Student: How does a small protein grip a surface where greasy side chains lie among lysines and acids? It must cover the former without leaving the latter cut off from water and unpaired. That is the problem at this site on a bacterial tRNA(adenine(34)) deaminase.

The target sequence is: MNDKDIEYYLGLALMQAKKAEKLNEVPIGAIVVNDSKTITGKGFNQTENKSDPTAHAEILAIQDATRLNKDWRLDDFTLFSTLEPCPMCLGAIKEARIKRVYFGCENSKKVGQGKEIIISNIKNKSCQEILKNFFVKLR

The starting binder, of 69 residues, is: QFTPRQRRKREILRRFRELNGLSDANVEKLRDDVVEEELEYLIEKFKDSTDPEAIRLRAEAIAVLAEED

Predicted starting complex, target first:
């Protein structure tokens, strides 16, 4: 992907961000492009409009791309975001197997603006066995 | 199969992409909403262009997007 392509797709991500702005959302936009340089997904921040803390531009763009592709794997795809992805979005990008991310500006906001999470391992045997039984059936 | 309007949008987009020196992409396989988004972006990008072909393509894109179908 050359510099003209990168500028073009980042510009389209900015157009998505302007849609968020018009809805009084934080103006963040994202585009997902396949290895043939075809746009397969687009999204803009909708956390307030959807009442959904995961409705970030990047998440919505990935979902858009996978829905029509009928495949959650986006190997060798590229994501363009107007803002540096937060840790949640980086996790989603990695799970989707997206190879490359370009972003327009750094995110000054750090992870963990919310309260500390209390995490407990219950070690429930039924939860363990349902997984073991599932993977045994695959073999 | 495309309608005449869907075919015109893709032809305009193809020519716009060529004008931008973008790598080839099969515009025939693009979702219609993506075609419209790219046209909207290119309309804004070329709003101050003096290139006669860009001016013509921009006018064609504005017209086809204004149609209802």
């Amino acid at each position: 992907m050359n510099d003209k392509d990168i500028e073009y797709y980042l510009g389209l991500a900015l157009m998505q961000a302007k849609k968020a702005e018009k809805l009084n959302e934080v103006p963040i936009g994202a585009i997902v492009v396949n290895d043939s340089k075809t746009i397969t997904g687009k999204g803009f921040n909708q956390t307030e409009n959807k009442s959904d803390p995961t409705a970030h531009a990047e998440i919505l763009a990935i979902q858009d791309a996978t829905r029509l592709n009928k495949d959650w794997r986006l190997d060798d795809f590229t994501l363009f975001s107007t803002l540096e992805p937060c840790p949640m979005c980086l996790g989603a990008i990695k799970e989707a197997r997206i190879k490359r991310v370009y972003f327009g500006c750094e995110n000054s906001k750090k992870v963990g603006q919310g309260k500390e999470i209390i995490i407990s391992n219950i070690k429930n045997k039924s939860c363990q066995e349902i997984l073991k039984n599932f993977f045994v059936k695959l073999r | 199969q495309f309608t005449p309007r869907q075919r015109r949008k893709r032809e305009i987009l193809r020519r716009f992409r060529e004008l931008n020196g973008l790598s080839d992409a099969n515009v025939e396989k693009l979702r219609d909403d993506v075609v419209e988004e790219e046209l909207e972006y290119l309309i804004e990008k070329f709003k101050d262009s003096t290139d006669p072909e860009a001016i013509r393509l921009r006018a064609e894109a504005i017209a086809v997007l204004a149609e209802e179908d």

Tutor: Every structure and binding outcome here is computed rather than measured. Each round compares a variant with the baseline, the best design so far. The binder presents a loop and its second helix to the target, mainly along an N-terminal helix and a neighbouring loop and strand.

Student: Does L22H, in the binder's loop, make binding tighter or looser?

Tutor: Neither; it is predicted to bind about as well, so the baseline stands. Leu22 rests against the target's Asp5 and Tyr8. Histidine keeps both contacts, reaches target Tyr9 and hydrogen bonds to Asp5 and Tyr9. Those bonds may only repay the cost of taking polar groups out of water.

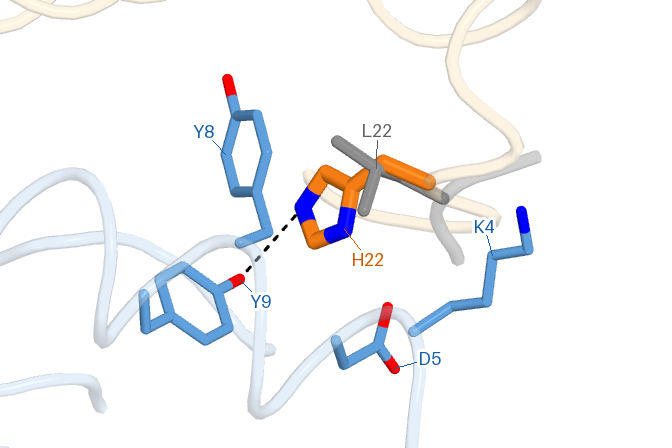
L22H near target Lys4, Asp5, Tyr8 and Tyr9, with the old side chain gray, the new one orange and target residues blue. Only one of the repeated predictions is pictured each time, with dashes for its possible hydrogen bonds; some don't hold up in repeat predictions, and the text doesn't count them.

Student: What consequence does D33L, in the second helix, have?

Tutor: Predicted binding becomes weaker, and we drop it. Asp33 forms a salt bridge with the target's Lys42, which leucine merely grazes. A hydrocarbon cannot balance the lysine's charge, and that probably explains the loss.

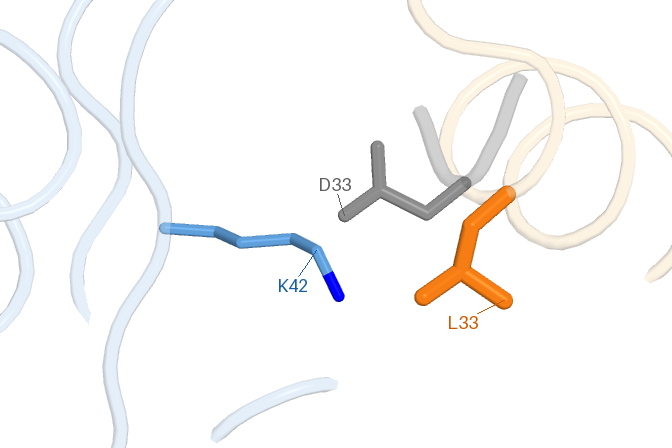
D33L beside target Lys42.

Student: Do R17M in the first helix and E38Q in the second bring about stronger binding?

Tutor: No; modelled binding matches the baseline, which stays. Binder position 17 only skims the target with either side chain. Gln38, like the glutamate, hydrogen bonds to target Tyr8 and nestles against Tyr8, Leu12 and Ile39, so these contacts seem not to need a charge.

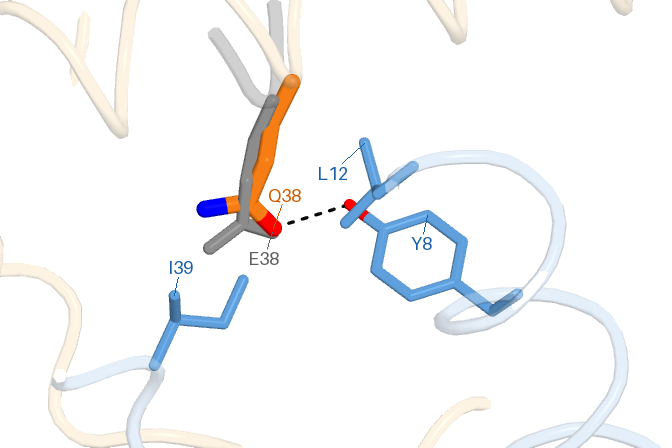
E38Q with target Tyr8, Leu12 and Ile39.

Student: Does E38F push affinity up or down?

Tutor: Far down in the prediction, so it is discarded. Glu38 fits among the target's Tyr8, Leu12 and Ile39, but with phenylalanine the binder cannot be placed reliably. Despite the greasy neighbours, a ring may be too bulky here, and it cannot make the hydrogen bond to Tyr8.

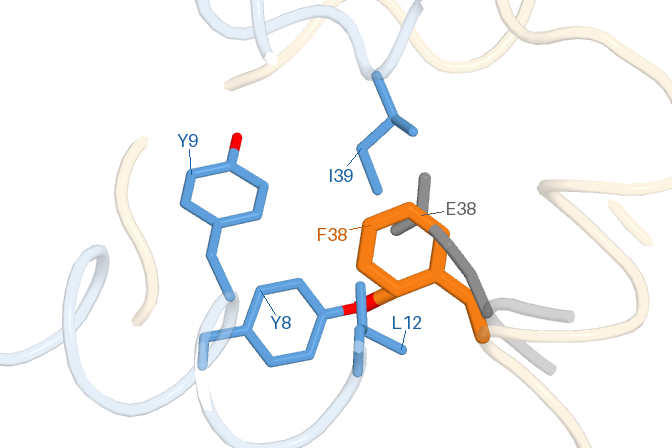
E38F with target Tyr8, Tyr9, Leu12 and Ile39.

Student: Is F16L, in the first helix, together with E38Q favourable or unfavourable?

Tutor: Favourable, as computed, and the pair becomes the baseline. Binder position 16 has no lasting target contact before or after, Gln38 preserves the glutamate's contacts, and the binder's Leu22 now also touches target Lys4. Neither replacement appears alone, so neither can claim the gain, which the contacts do little to explain.

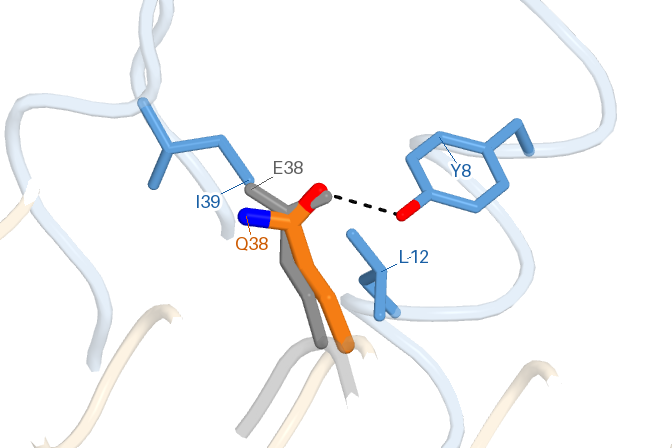
E38Q among target Tyr8, Leu12 and Ile39.

Student: Were the binder's loop to carry S23E, how would it fare?

Tutor: On par with the baseline, by prediction, so serine stays. Ser23 hydrogen bonds to target Asp5 and Lys37, with a backbone bond to Asp5 as well. Glutamate trades these for a salt bridge to Lys37 and a hydrogen bond to target Asn2, but brings its negative charge near Asp5. The gains and losses plausibly cancel.

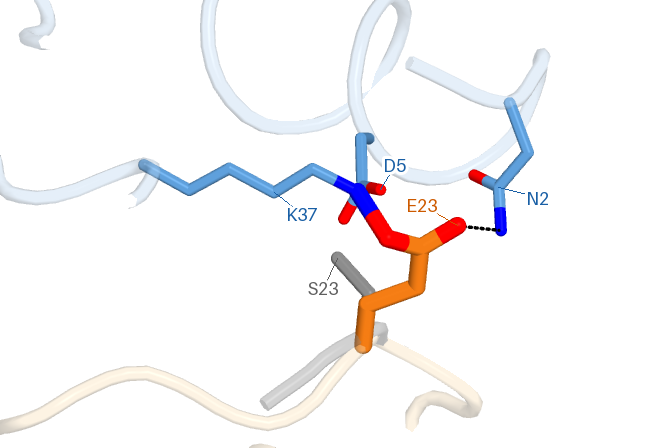
S23E with target Asn2, Asp5 and Lys37.

Student: Does the Q38Y variant bind more tightly or more loosely?

Tutor: Much more loosely, the prediction says, and glutamine remains. Its contacts with target Tyr8, Leu12 and Ile39 give way to a complex too uncertain to interpret. Tyrosine can hydrogen bond yet fares like phenylalanine, which suggests a problem of size or shape.

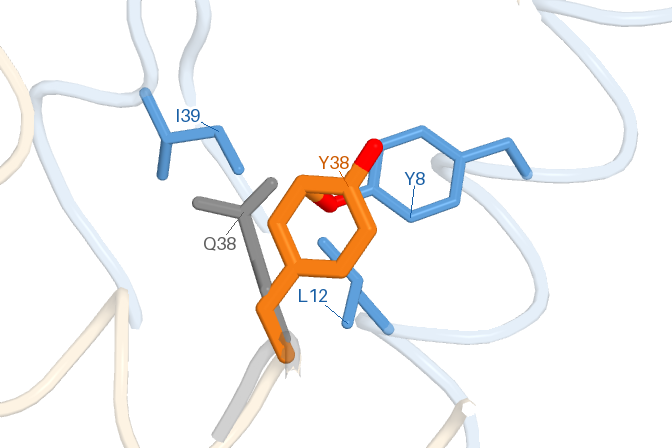
Q38Y with target Tyr8, Leu12 and Ile39.

Student: What does D24E, in the loop, do to binding?

Tutor: Modelled binding becomes stronger, and Glu24 joins the baseline. Both acids only brush the target's Ser36 and Lys37, and the binder's Ser23 actually loses its hydrogen bond to Lys37. The contacts do not account for this improvement.

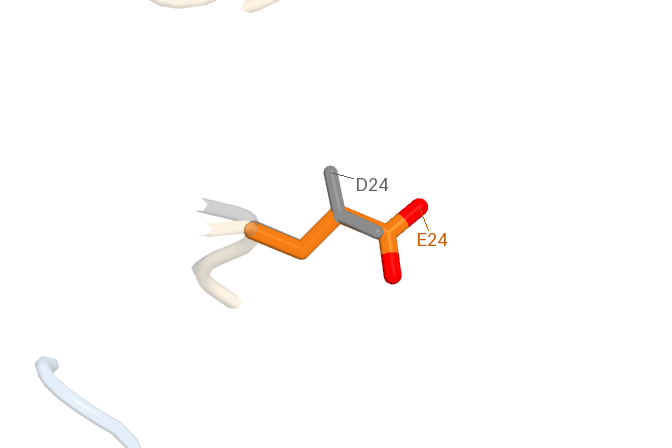
D24E, with no target residue near enough to be drawn.

Student: Does V34I, in the second helix, strengthen binding?

Tutor: No; expected binding matches the baseline, and we keep valine. Either branched side chain leans on target Ile39. The binder's Arg31 picks up a contact with target Leu68, but the extra carbon brings no evident benefit.

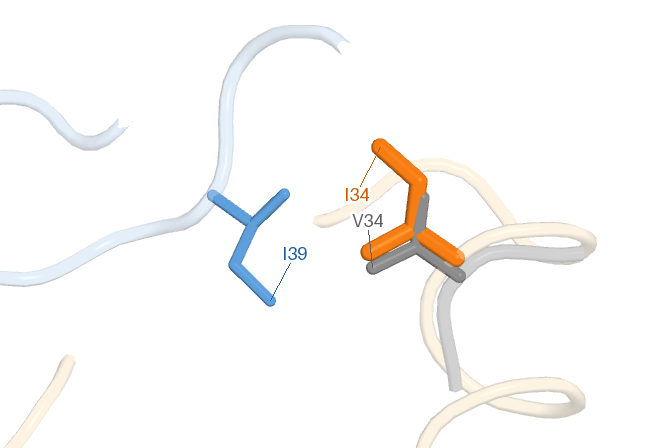
V34I beside target Ile39.

Student: Which way does the loop replacement G21S move affinity?

Tutor: Neither way in the prediction, so glycine stays. Both residues lie at the fringe of the interface, hardly meeting target Asn2 and Lys4, and the new hydroxyl finds no steady partner there.

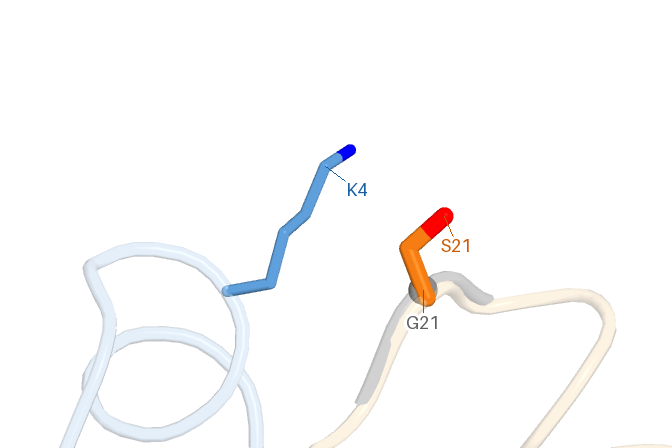
G21S near target Lys4.

Student: Is N20A, in the first helix, favourable when combined with Q38F?

Tutor: The pair is predicted to be strongly unfavourable and is dropped. Asn20 scarcely reaches target Lys4 and Tyr8, whereas Gln38 is hydrogen bonded to Tyr8, and the variant has no trustworthy bound arrangement. Earlier rounds make the ring the likelier cause, though alanine may contribute.

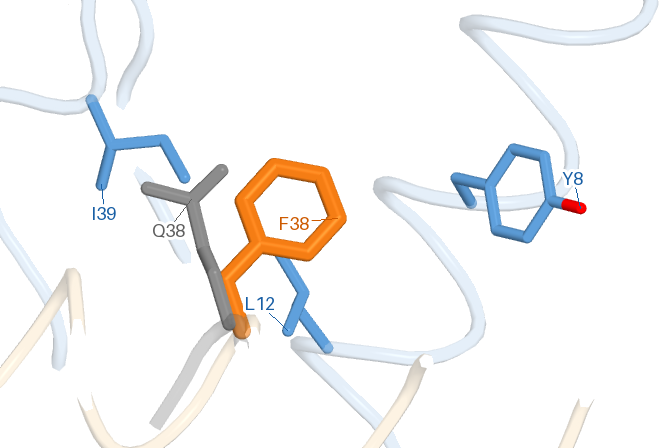
Q38F with target Tyr8, Leu12 and Ile39.

Student: How would the binder fare with L30S and R31F in the loop, plus Q38M?

Tutor: Far worse than the baseline, as modelled, and none is kept. In the baseline, Leu30 touches target Thr38, Arg31 forms a salt bridge with target Asp64, and Gln38 hydrogen bonds to target Tyr8. The new side chains are poorly suited to those roles, but the variant's placement is uncertain and the blame cannot be divided.

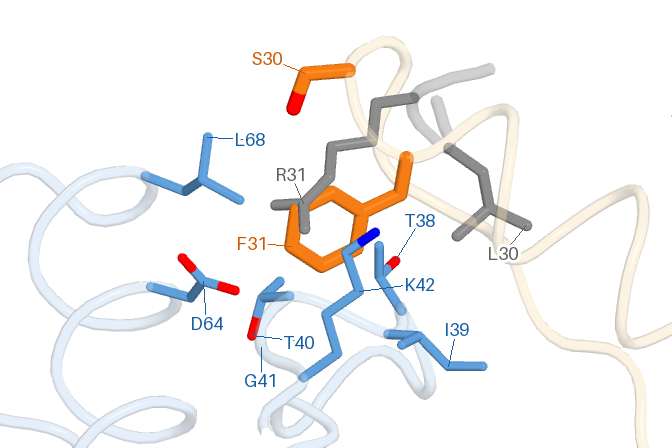
R31F and L30S near target Thr38, Ile39, Lys42, Asp64 and Leu68.

Student: Does Y41E, in the second helix, tighten or loosen binding?

Tutor: It is predicted to loosen it, so tyrosine stays. Tyr41 lies across Tyr8, Gly11, Leu12 and Met15 of the target helix. Glutamate misses Met15, and the binder's Val34 and Gln38 lose target Ile39, despite new contacts elsewhere. A broad ring probably covers the space over Gly11 better, and avoids putting a charge on a nonpolar patch.

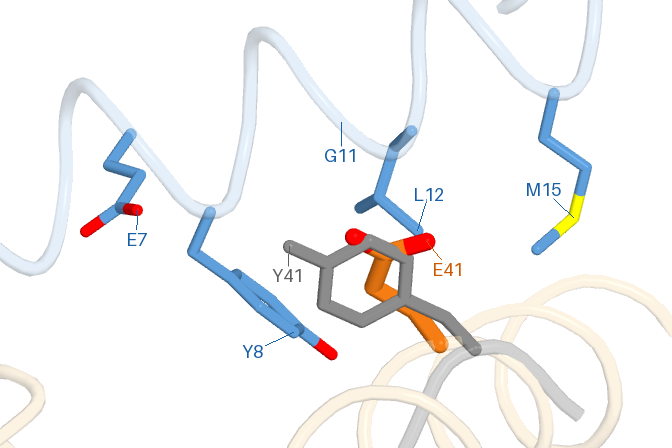
Y41E with target Glu7, Tyr8, Gly11, Leu12 and Met15.

Student: What follows from K29G in the loop with D33E and K45N in the second helix?

Tutor: Computed binding becomes stronger, and all three enter the baseline. Glu33 keeps the salt bridge to target Lys42 and also lies against that lysine, as the binder's Val34 now does. Binder Gly21 gains a backbone hydrogen bond to target Asn2. Positions 29 and 45 make no persistent contact before or after, so the longer acid is a tempting explanation, but this round does not isolate it.

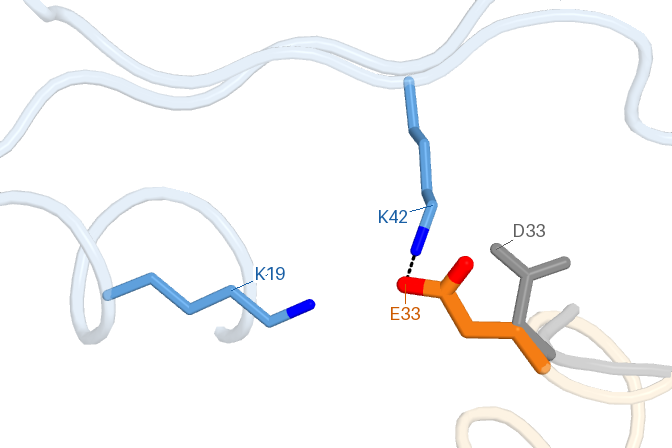
D33E with target Lys19 and Lys42.

Student: Does S23Y bring about stronger binding?

Tutor: No, predicted binding weakens greatly, and serine is retained. Ser23 hydrogen bonds to target Asp5 and touches target Lys37, while tyrosine holds on to nothing. The binder's Gly21 and Ala25 lose contacts too. Since flexible glutamate is tolerated here, the rigid ring may be what unseats the loop.

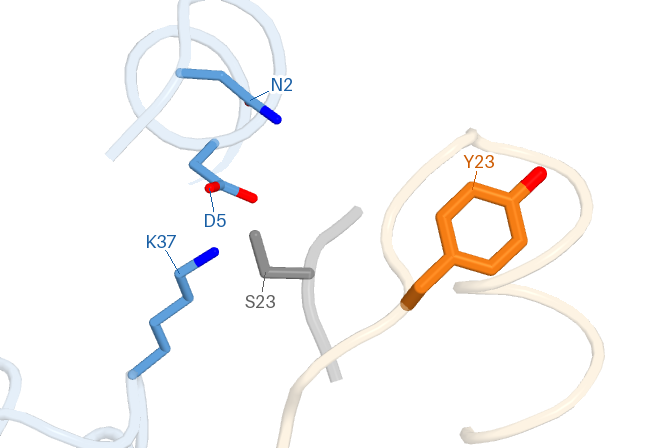
S23Y with target Asn2, Asp5 and Lys37.

Student: Does L30A send affinity up or down?

Tutor: Up, in the prediction, and it is carried forward. Leu30 sits against target Thr38 and Ile39, which alanine hardly reaches. However, the binder's Asn26 gains a backbone-to-backbone hydrogen bond with target Ser36 and a backbone bond to Thr38. The smaller side chain may let the two loops settle together, outweighing the loss of some packing on target Lys42 and of the bond to target Asn2.

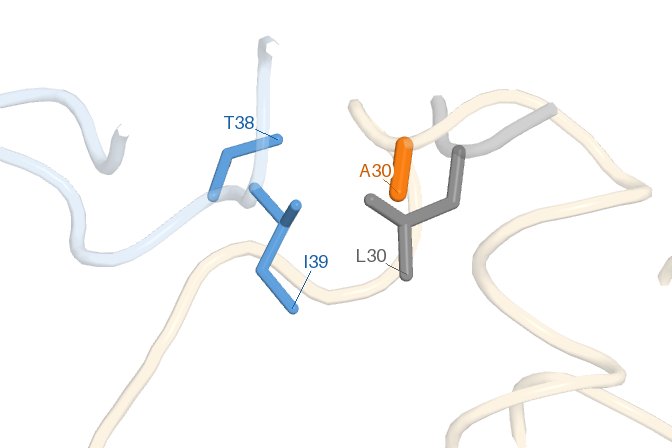
L30A beside target Thr38 and Ile39.

Student: Is E40F, in the second helix, favourable or unfavourable?

Tutor: Neither; it looks neutral as modelled, so the baseline is unchanged. Glutamate and phenylalanine both make only glancing contact with target Met15. The ring presumably buries too little surface to matter.

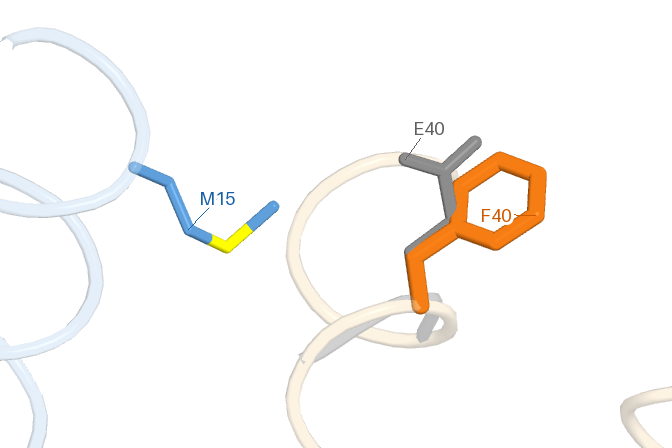
E40F near target Met15.

Student: Were the binder to carry L22D, how would it compare?

Tutor: It is expected to bind far worse, and leucine stays. Leu22 lies against target Lys4 and Tyr8. Aspartate gives up both and sits near the target's Asp5, while the binder's Ser23 loses its hydrogen bonds to that residue. Histidine is tolerated at this position, so charge repulsion and lost packing are likelier causes than polarity alone.

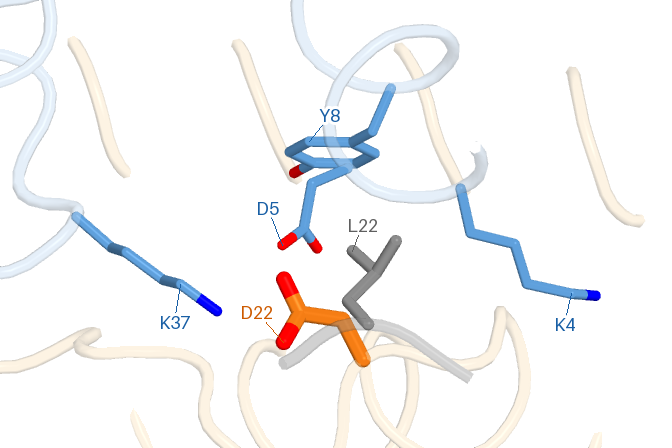
L22D with target Lys4, Asp5, Tyr8 and Lys37.

Student: Which design is best overall?

Tutor: The one carrying F16L, D24E, K29G, L30A, D33E, E38Q and K45N. It is predicted to bind far better than the start, with a confidently modelled interface.

Its sequence is: QFTPRQRRKREILRRLRELNGLSEANVEGARDEVVEEQLEYLIENFKDSTDPEAIRLRAEAIAVLAEED

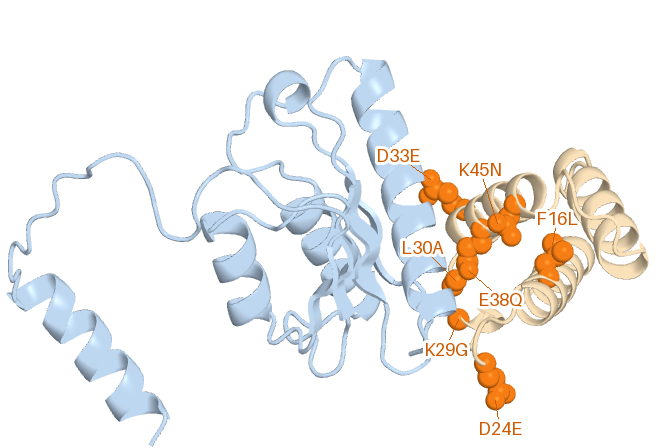
The final complex, with the target pale blue, the binder pale orange and side chains that differ from the start as orange spheres.

Student: What does this target want from a binder?

Tutor: The predictions favour covering the target's Tyr8 with binder Leu22, Gln38, Tyr41 and Leu42. Position 41 suits an aromatic ring that reaches target Met15. Position 38 suits a slim hydrogen-bonding side chain, glutamine or glutamate, and position 34 takes valine or isoleucine against target Ile39.

Around that patch, they favour paired charges: an acid at binder position 33 for target Lys42, binder Glu37 for target Lys19 and Lys42, and binder Arg31 for target Asp64, although no round isolates the latter two. In the binder's loop, they favour Ser23 bonded to target Asp5 and a small alanine at 30, with Asn26 bonded to the target's loop. Glu24 is also preferred, for no clear structural reason.

They disfavour rings at binder positions 23 and 38, acids at 22 and 41, and a greasy side chain in place of the acid at 33.